Biochemist: This site on a Micrococcus HTH lysR-type domain-containing protein mixes glutamates, arginines and hydrophobic side chains across helices and loops. How does an antibody Fv suit such different chemistries at once?

The target: MEVHHARAFLAVAEELHFGRAARRVNLTQSALSRLVQGLERTLGAALFDRTTRKVALTPAGEALVPVAEDLVHDSERAGEAVRGAVAGETGAGASRFRERVGHPARGATRP

The starting design: VH: QVQLVESGGGVVQPGRSLRLSCAASGFTLSNYRMHWVRQAPGKGLEWVAVMLRYLNEKDYVDSVKGRFTISRDNSKNTLYLQMNRLRAEDTAVYYCARNVIEGDDDSDSDYNLGMDVWGQGTTVTVSS VL: DIQMTQSPSSLSASVGDRVTITCRASQGDDDLVGWYQQKPGKAPKRLIYAASNLASGVPSRFSGSGSGTEFTLTISSVQPEDFVTYYCLQYGDFPYTFGGGTKVEIK

Here is the predicted structure of the unmutated complex.
């Protein structure tokens, strides 16, 4: 599972609506649906129940949520670690200090 | 049965900080979008902040960005609003609200049901 | 940002009157517009969600309509407990925005 798969899965989990989730991740609804179906094939289980007219997480989908969140978080931390090393290399020597970083508020649309 | 109770309001001077709490009972807070909404004395409602369910994602009204932080503690089933560098215009009753998202069998609007449960509010007064 | 222009800001009615309150959105937003009632000193209460869906436990005299940029709350026969303030909310895009409110007063 790659980071963009995890983000797509979590967007559908947040919205429980493929159309709105697709807008959040800047995909068409059909592209998002295919991406999630590919993830389900790779993992060997359905992550959403959509045999009814309602989208809901399956037990497998619920189990994936914290793992998908960790994957996205670790990808962000990797970028921060590299930027910290580059700043230390060009700046005040080999000193390593890290800002405490929570997940920032990220709106896809802003006024 | 389902209930939200805000606390932590008070009278403070401009430039000071307060932390509001919103205790949830009868449901698991992390399963819902959670909001702060405020109302200045004699004025209308203003949406302040949201805490999404996943990725610790948040958003704010522009007037509070950089000063307010929404957060939650799932082990205490509690939502927070950290308010720093308070201004006179932040004087308001602060409500927390639960936002329900779910599917519908027969409707094009089958996903977002708005804010169904509100707390009683906690009053913040910022005054010299 | 989507602005919600609510009108009128106040109105007078007698018990049994039909009351209509309107909100106009500055741009369309998947018709995610709700209507909330607020009694003095109390928290808001959801009446309508997604433009036209009546919330559970809300009397059938309340109805919502509209699409695109214009949305309406109708009270078919105003009751004594309905002389309070009403707000629309767009909740399709962040930041969420309320209309300015409509105070319904007894004539």
């Amino acid at each position: 599972m790659e980071v963009h798969h995890a983000r797509a899965f979590l967007a559908v989990a947040e919205e429980l609506h493929f159309g709105r989730a697709a807008r959040r991740v800047n995909l068409t609804q059909s592209a998002l649906s295919r991406l999630v179906q590919g993830l389900e094939r790779t993992l060997g289980a359905a992550l959403f129940d959509r045999t009814t007219r309602k989208v809901a997480l399956t037990p497998a989908g619920e189990a994936l949520v914290p793992v998908a969140e960790d994957l996205v978080h670790d990808s962000e931390r990797a970028g921060e670690a590299v930027r910290g090393a580059v700043a230390g290399e060009t700046g005040a020597g080999a000193s390593r200090f890290r800002e405490r970083v929570g997940h920032p508020a990220r709106g896809a649309t802003r006024p | 049965q389902v209930q939200l109770v805000e606390s932590g309001g008070g009278v403070v001077q401009p430039g000071r900080s307060l932390r509001l709490s919103c205790a949830a009972s009868g449901f698991t807070l992390s399963n819902y979008r959670m909001h702060w909404v405020r109302q200045a004395p004699g004025k209308g409602l203003e949406w302040v902040a949201v805490m999404l369910r996943y990725l610790n994602e948040k958003d704010y009204v522009d007037s509070v960005k950089g000063r307010f932080t929404i957060s939650r503690d799932n082990s205490k089933n509690t939502l927070y609003l950290q308010m720093n560098r308070l201004r006179a215009e932040d004087t308001a009753v602060y409500y927390c609200a639960r936002n329900v998202i779910e599917g519908d069998d027969d409707s094009d609007s089958d996903y977002n049901l708005g804010m169904d449960v509100w707390g009683q509010g906690t009053t913040v007064t910022v005054s010299s | 940002d989507i602005q919600m222009t609510q009108s009128p800001s106040s109105l007078s009615a007698s018990v049994g009157d039909r009351v209509t309150i309107t909100c106009r959105a500055s741009q369309g937003d998947d018709d995610l517009v709700g209507w909330y009632q607020q009694k003095p000193g109390k928290a808001p209460k959801r009446l309508i969600y997604a433009a036209s869906n009546l919330a559970s436990g809300v009397p059938s005299r309340f109805s919502g309509s509209g699409s695109g940029t214009e949305f309406t709350l109708t009270i078919s026969s105003v009751q004594p407990e309905d002389f309070v303030t009403y707000y629309c909310l767009q909740y399709g895009d962040f930041p969420y925005t309320f209309g300015g409110g409509t105070k319904v007063e007894i004539k």

Structural biologist: Every structure and binding outcome here comes from computation, not measurement. Numbering runs sequentially along each chain, with binder residues marked VH or VL. Each mutant is made from, and compared with, the best design so far, the reference.

Biochemist: VH L52 rests against target E14. Would L to Y at position 52 compromise the binder's hold?

Structural biologist: Unlikely; the predicted hold stays about the same, so the reference stands. Tyrosine still meets E14 and adds packing and a hydrogen bond with target R24, but the pose shifts, perhaps offsetting that gain.

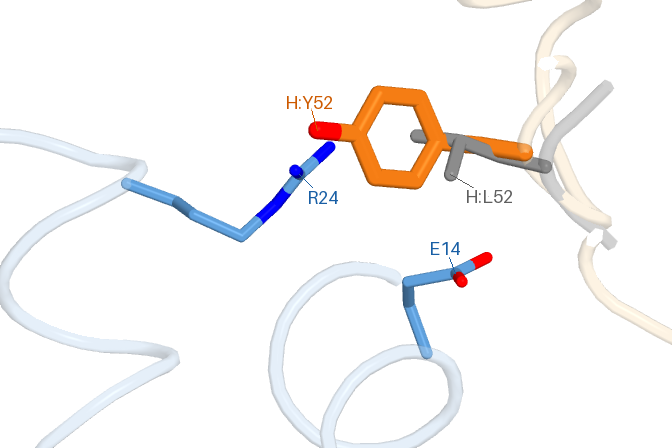
VH L to Y at position 52, with the old side chain gray, the new one orange, and target E14 and R24 blue. Here and below, any dashes link polar atoms that lie close in one sampled model; a bond that most other predictions lack is treated as absent in the text.

Biochemist: Neither VH N56 nor VH L113 touches the target consistently. Is a mutant with N to G at position 56 and L to I at position 113 worse at binding?

Structural biologist: No, it is predicted to be better and becomes the reference. The pose shifts, yet neither new residue makes a lasting contact. The contacts leave the gain unexplained, and neither edit can be credited alone.

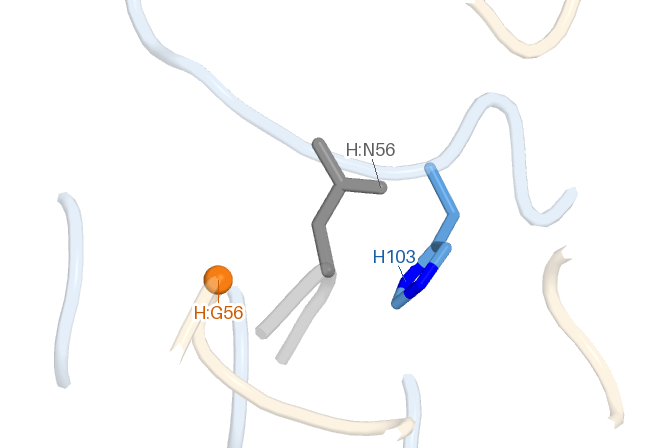
VH N to G at position 56, with target H103.

Biochemist: VL L32 lies against target R20. Does L to A at position 32 make a stronger binder?

Structural biologist: No, a weaker one is predicted, so leucine stays. Alanine loses the contact, probably because it is too short to reach the arginine.

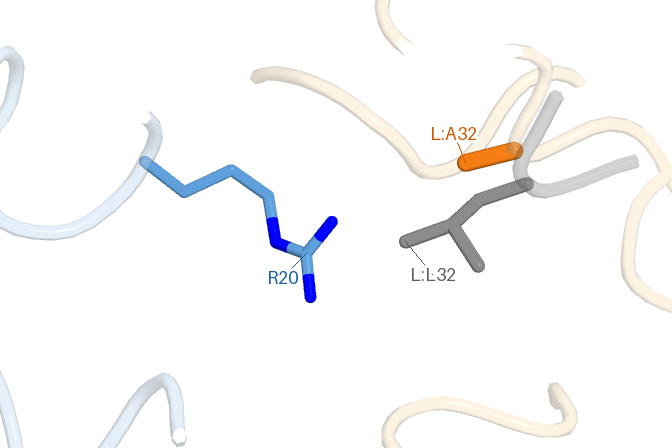
VL L to A at position 32, with target R20.

Biochemist: VH R53 packs against target E14, forms a salt bridge and a backbone hydrogen bond with it, and hydrogen-bonds to the backbone of target A13 and E14. VL D93 pairs with target R23. Do VH R to E at position 53 and VL D to N at position 93 improve complementarity?

Structural biologist: No, predicted binding worsens greatly, and both are dropped. The binder cannot be placed reliably. Glutamate may repel E14, and asparagine removes a charge facing R23, but their effects cannot be separated.

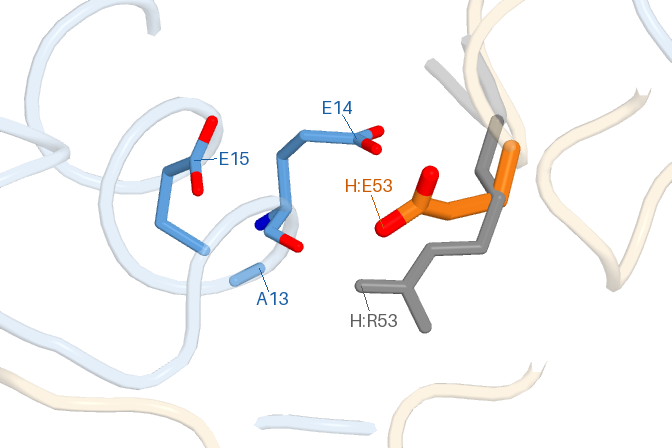
VH R to E at position 53, laid onto the reference pose, with target A13, E14 and E15.

Biochemist: VL D30 also forms a salt bridge with target R23. Would D to S at position 30 loosen the hold?

Structural biologist: Yes, the predicted loss is large, so aspartate stays. Serine makes no stable contact and the pose moves, suggesting that this basic patch needs a negative partner here.

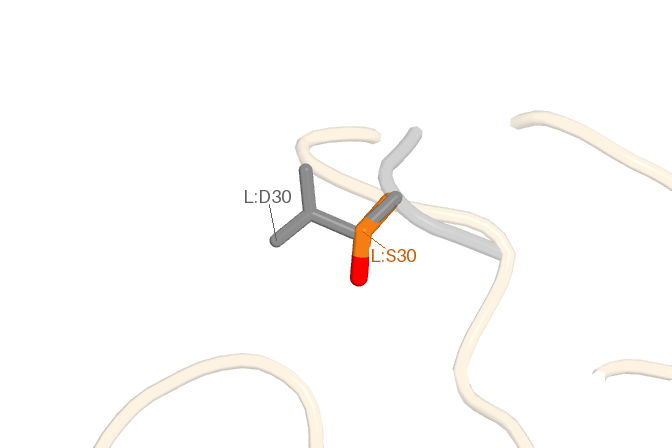
VL D to S at position 30, with the reference laid onto the mutant's pose.

Biochemist: VL F94 only grazes target R24. Is the mutant with F to Y at position 94 worse at binding?

Structural biologist: Yes, far worse in the prediction, and it is set aside. Tyrosine has no consistent target contact, the pose shifts, and VL D93 loses its bridge to target R23. The contacts do not explain why one hydroxyl costs so much.

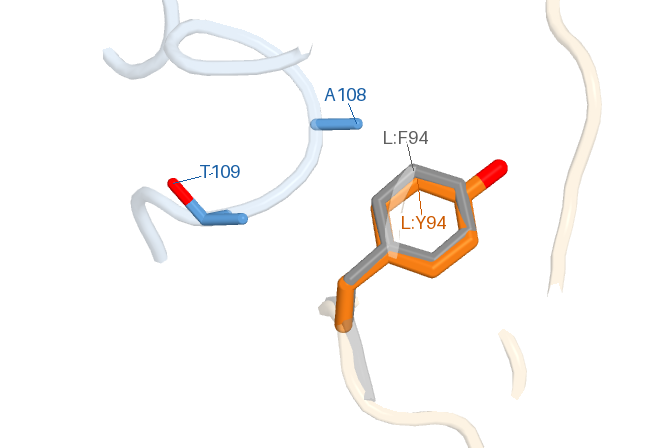
VL F to Y at position 94, with the reference laid onto the mutant's pose and target A108 and T109 drawn.

Biochemist: VL G92 brushes target R20 and R23. Does G to L at position 92 give a stronger binder?

Structural biologist: No, it is modelled as weaker, so glycine remains. Leucine touches those arginines just as lightly, while VL D30 loses its bridge to R23. The added bulk may disturb that pairing.

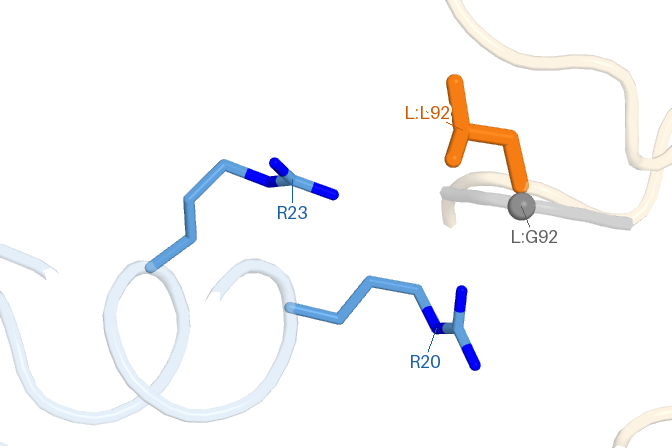
VL G to L at position 92, with target R20 and R23.

Biochemist: VH Y54 nestles against target L10, A13, E14, V65 and E69, and its backbone hydrogen-bonds to E14. Does Y to W at position 54 improve the fit?

Structural biologist: No, computed binding worsens sharply, and tyrosine stays. The pose shifts, and tryptophan loses both the L10 contact and the hydrogen bond, though it keeps the other packing. Its larger ring probably cannot sit the same way.

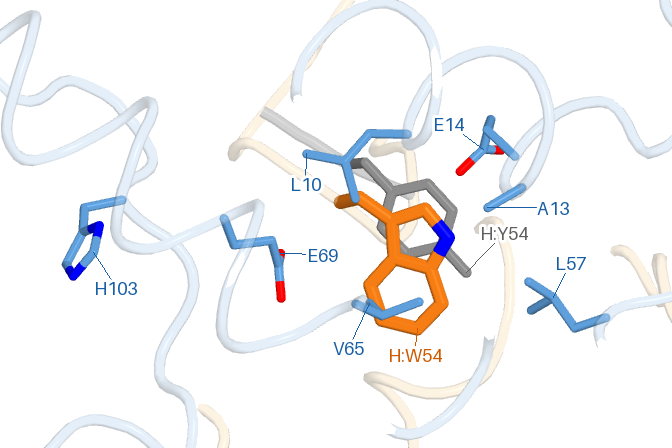
VH Y to W at position 54, with target residues including L10, A13, E14, V65 and E69.

Biochemist: VH L55 packs against target L10, E69 and V72, with a backbone hydrogen bond to E69, while VH S109 has no regular partner. Would L to S at position 55 with S to N at position 109 compromise the hold?

Structural biologist: Yes, severely by prediction, so neither is kept. In a shifted pose, serine only skims L10 and E69, and asparagine grazes target R53. Lost hydrophobic packing is a plausible cause, though the edits are not tested apart.

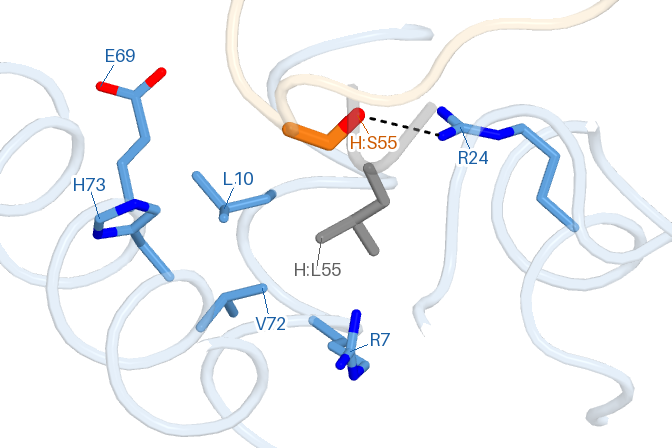
VH L to S at position 55, with target residues including L10, E69 and V72.

Biochemist: VH R33 forms salt bridges with target E14 and E15. Is the mutant with R to D at position 33 worse at binding?

Structural biologist: Yes, it is predicted to be far worse, and arginine stays. No dependable pose emerges, probably because attraction to the glutamates becomes repulsion.

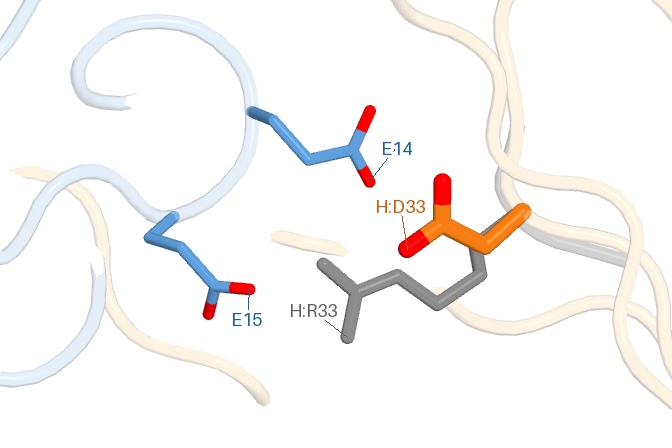
VH R to D at position 33, laid onto the reference pose, with target E14 and E15.

Biochemist: VH E102 lightly touches target L16. Does E to G at position 102 make a stronger binder?

Structural biologist: Yes, it is predicted to be stronger and becomes the reference. Glycine also just brushes L16, and VL D93 loses its bridge to target R23, so that bridge appears dispensable. The contacts do not explain the gain; removing a charge near leucine or freeing the loop might help.

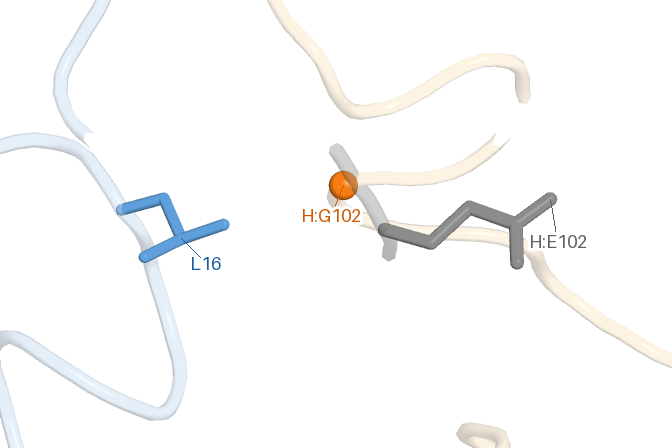
VH E to G at position 102, with target L16.

Biochemist: VH R53 still has its salt bridge and packing with target E14, and its hydrogen bonds to target A13 and E14. Does R to Y at position 53 improve complementarity?

Structural biologist: No, modelled binding is far worse, so arginine remains. Tyrosine packs against E14 and bonds to its backbone, but the salt bridge and other hydrogen bonds vanish. The pose shifts, and VH Y54 leaves target E69. As the glutamate mutant also suggests, arginine's charge and hydrogen bonding seem to matter here.

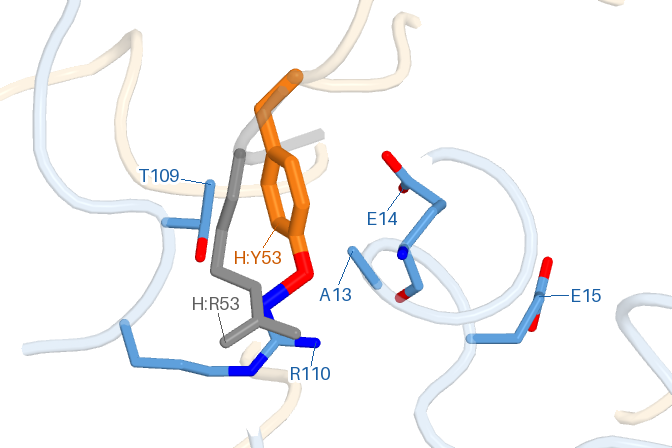
VH R to Y at position 53, with target residues including A13, E14 and E15.

Biochemist: VH Y111 leans on target L16 and K54. Would Y to S at position 111 compromise the hold?

Structural biologist: Unlikely; the hold is predicted to tighten, making this the reference. Serine keeps the L16 contact, gives up K54 and hydrogen-bonds to the backbone of target V55. Its small size may let the loop approach more closely.

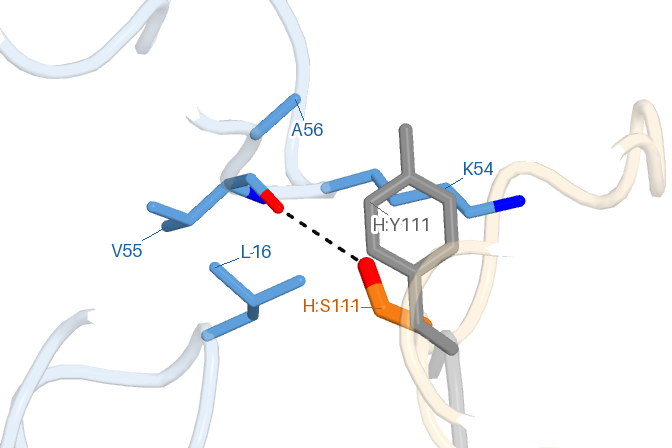
VH Y to S at position 111, with target L16, K54, V55 and A56.

Biochemist: VH S109 grazes target R53. Is the mutant with S to T at position 109 worse at binding?

Structural biologist: No, it is predicted to be about equivalent, so the reference stands. Threonine grazes target K54 instead, and neither faint contact seems to contribute much.

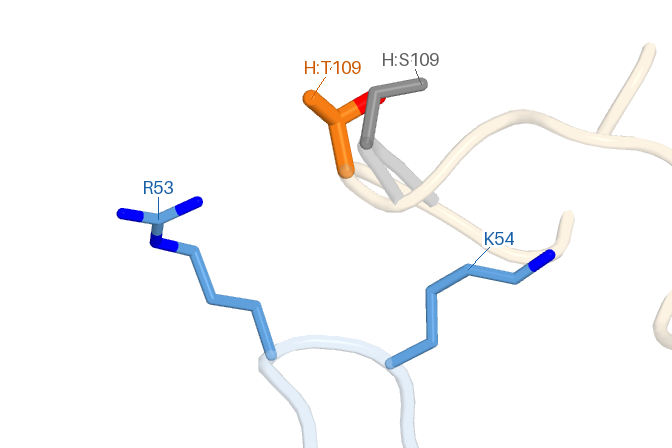
VH S to T at position 109, with target R53 and K54.

Biochemist: Which design is best overall?

Structural biologist: The one carrying N to G at position 56, E to G at position 102, Y to S at position 111 and L to I at position 113, all in VH. It is predicted to bind far better than the start, with a confidently modelled interface.

Its sequence: VH: QVQLVESGGGVVQPGRSLRLSCAASGFTLSNYRMHWVRQAPGKGLEWVAVMLRYLGEKDYVDSVKGRFTISRDNSKNTLYLQMNRLRAEDTAVYYCARNVIGGDDDSDSDSNIGMDVWGQGTTVTVSS VL: DIQMTQSPSSLSASVGDRVTITCRASQGDDDLVGWYQQKPGKAPKRLIYAASNLASGVPSRFSGSGSGTEFTLTISSVQPEDFVTYYCLQYGDFPYTFGGGTKVEIK

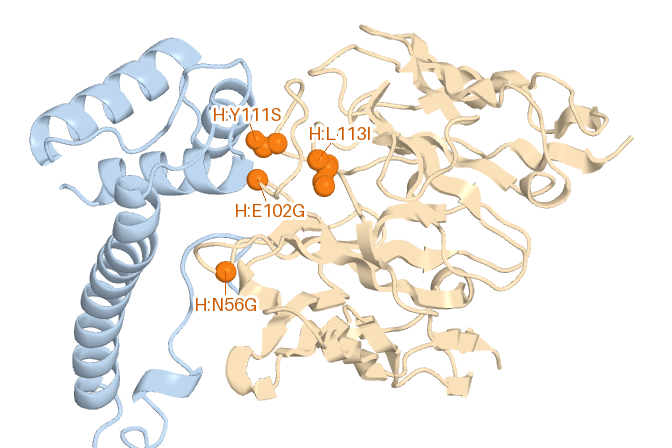
The final complex, with the target pale blue, the binder pale orange and side chains that differ from the start as orange spheres.

Biochemist: So what does this target want from a binder?

Structural biologist: The predictions favor arginines at VH 33 and 53 facing the acidic patch of target E14 and E15, with VH Y54 and probably VH L55 covering the surface around target L10, V65 and V72. Target R20 and R23 suit an acid at VL 30, leucine at VL 32 and glycine at VL 92. Near target L16, small residues are favored at VH 102 and 111, with serine at 111 bonding to the target backbone. The predictions disfavor reversing or removing the charges at VH 33, VH 53 and VL 30, shortening VL L32, and enlarging VH Y54, VL G92 or VL F94.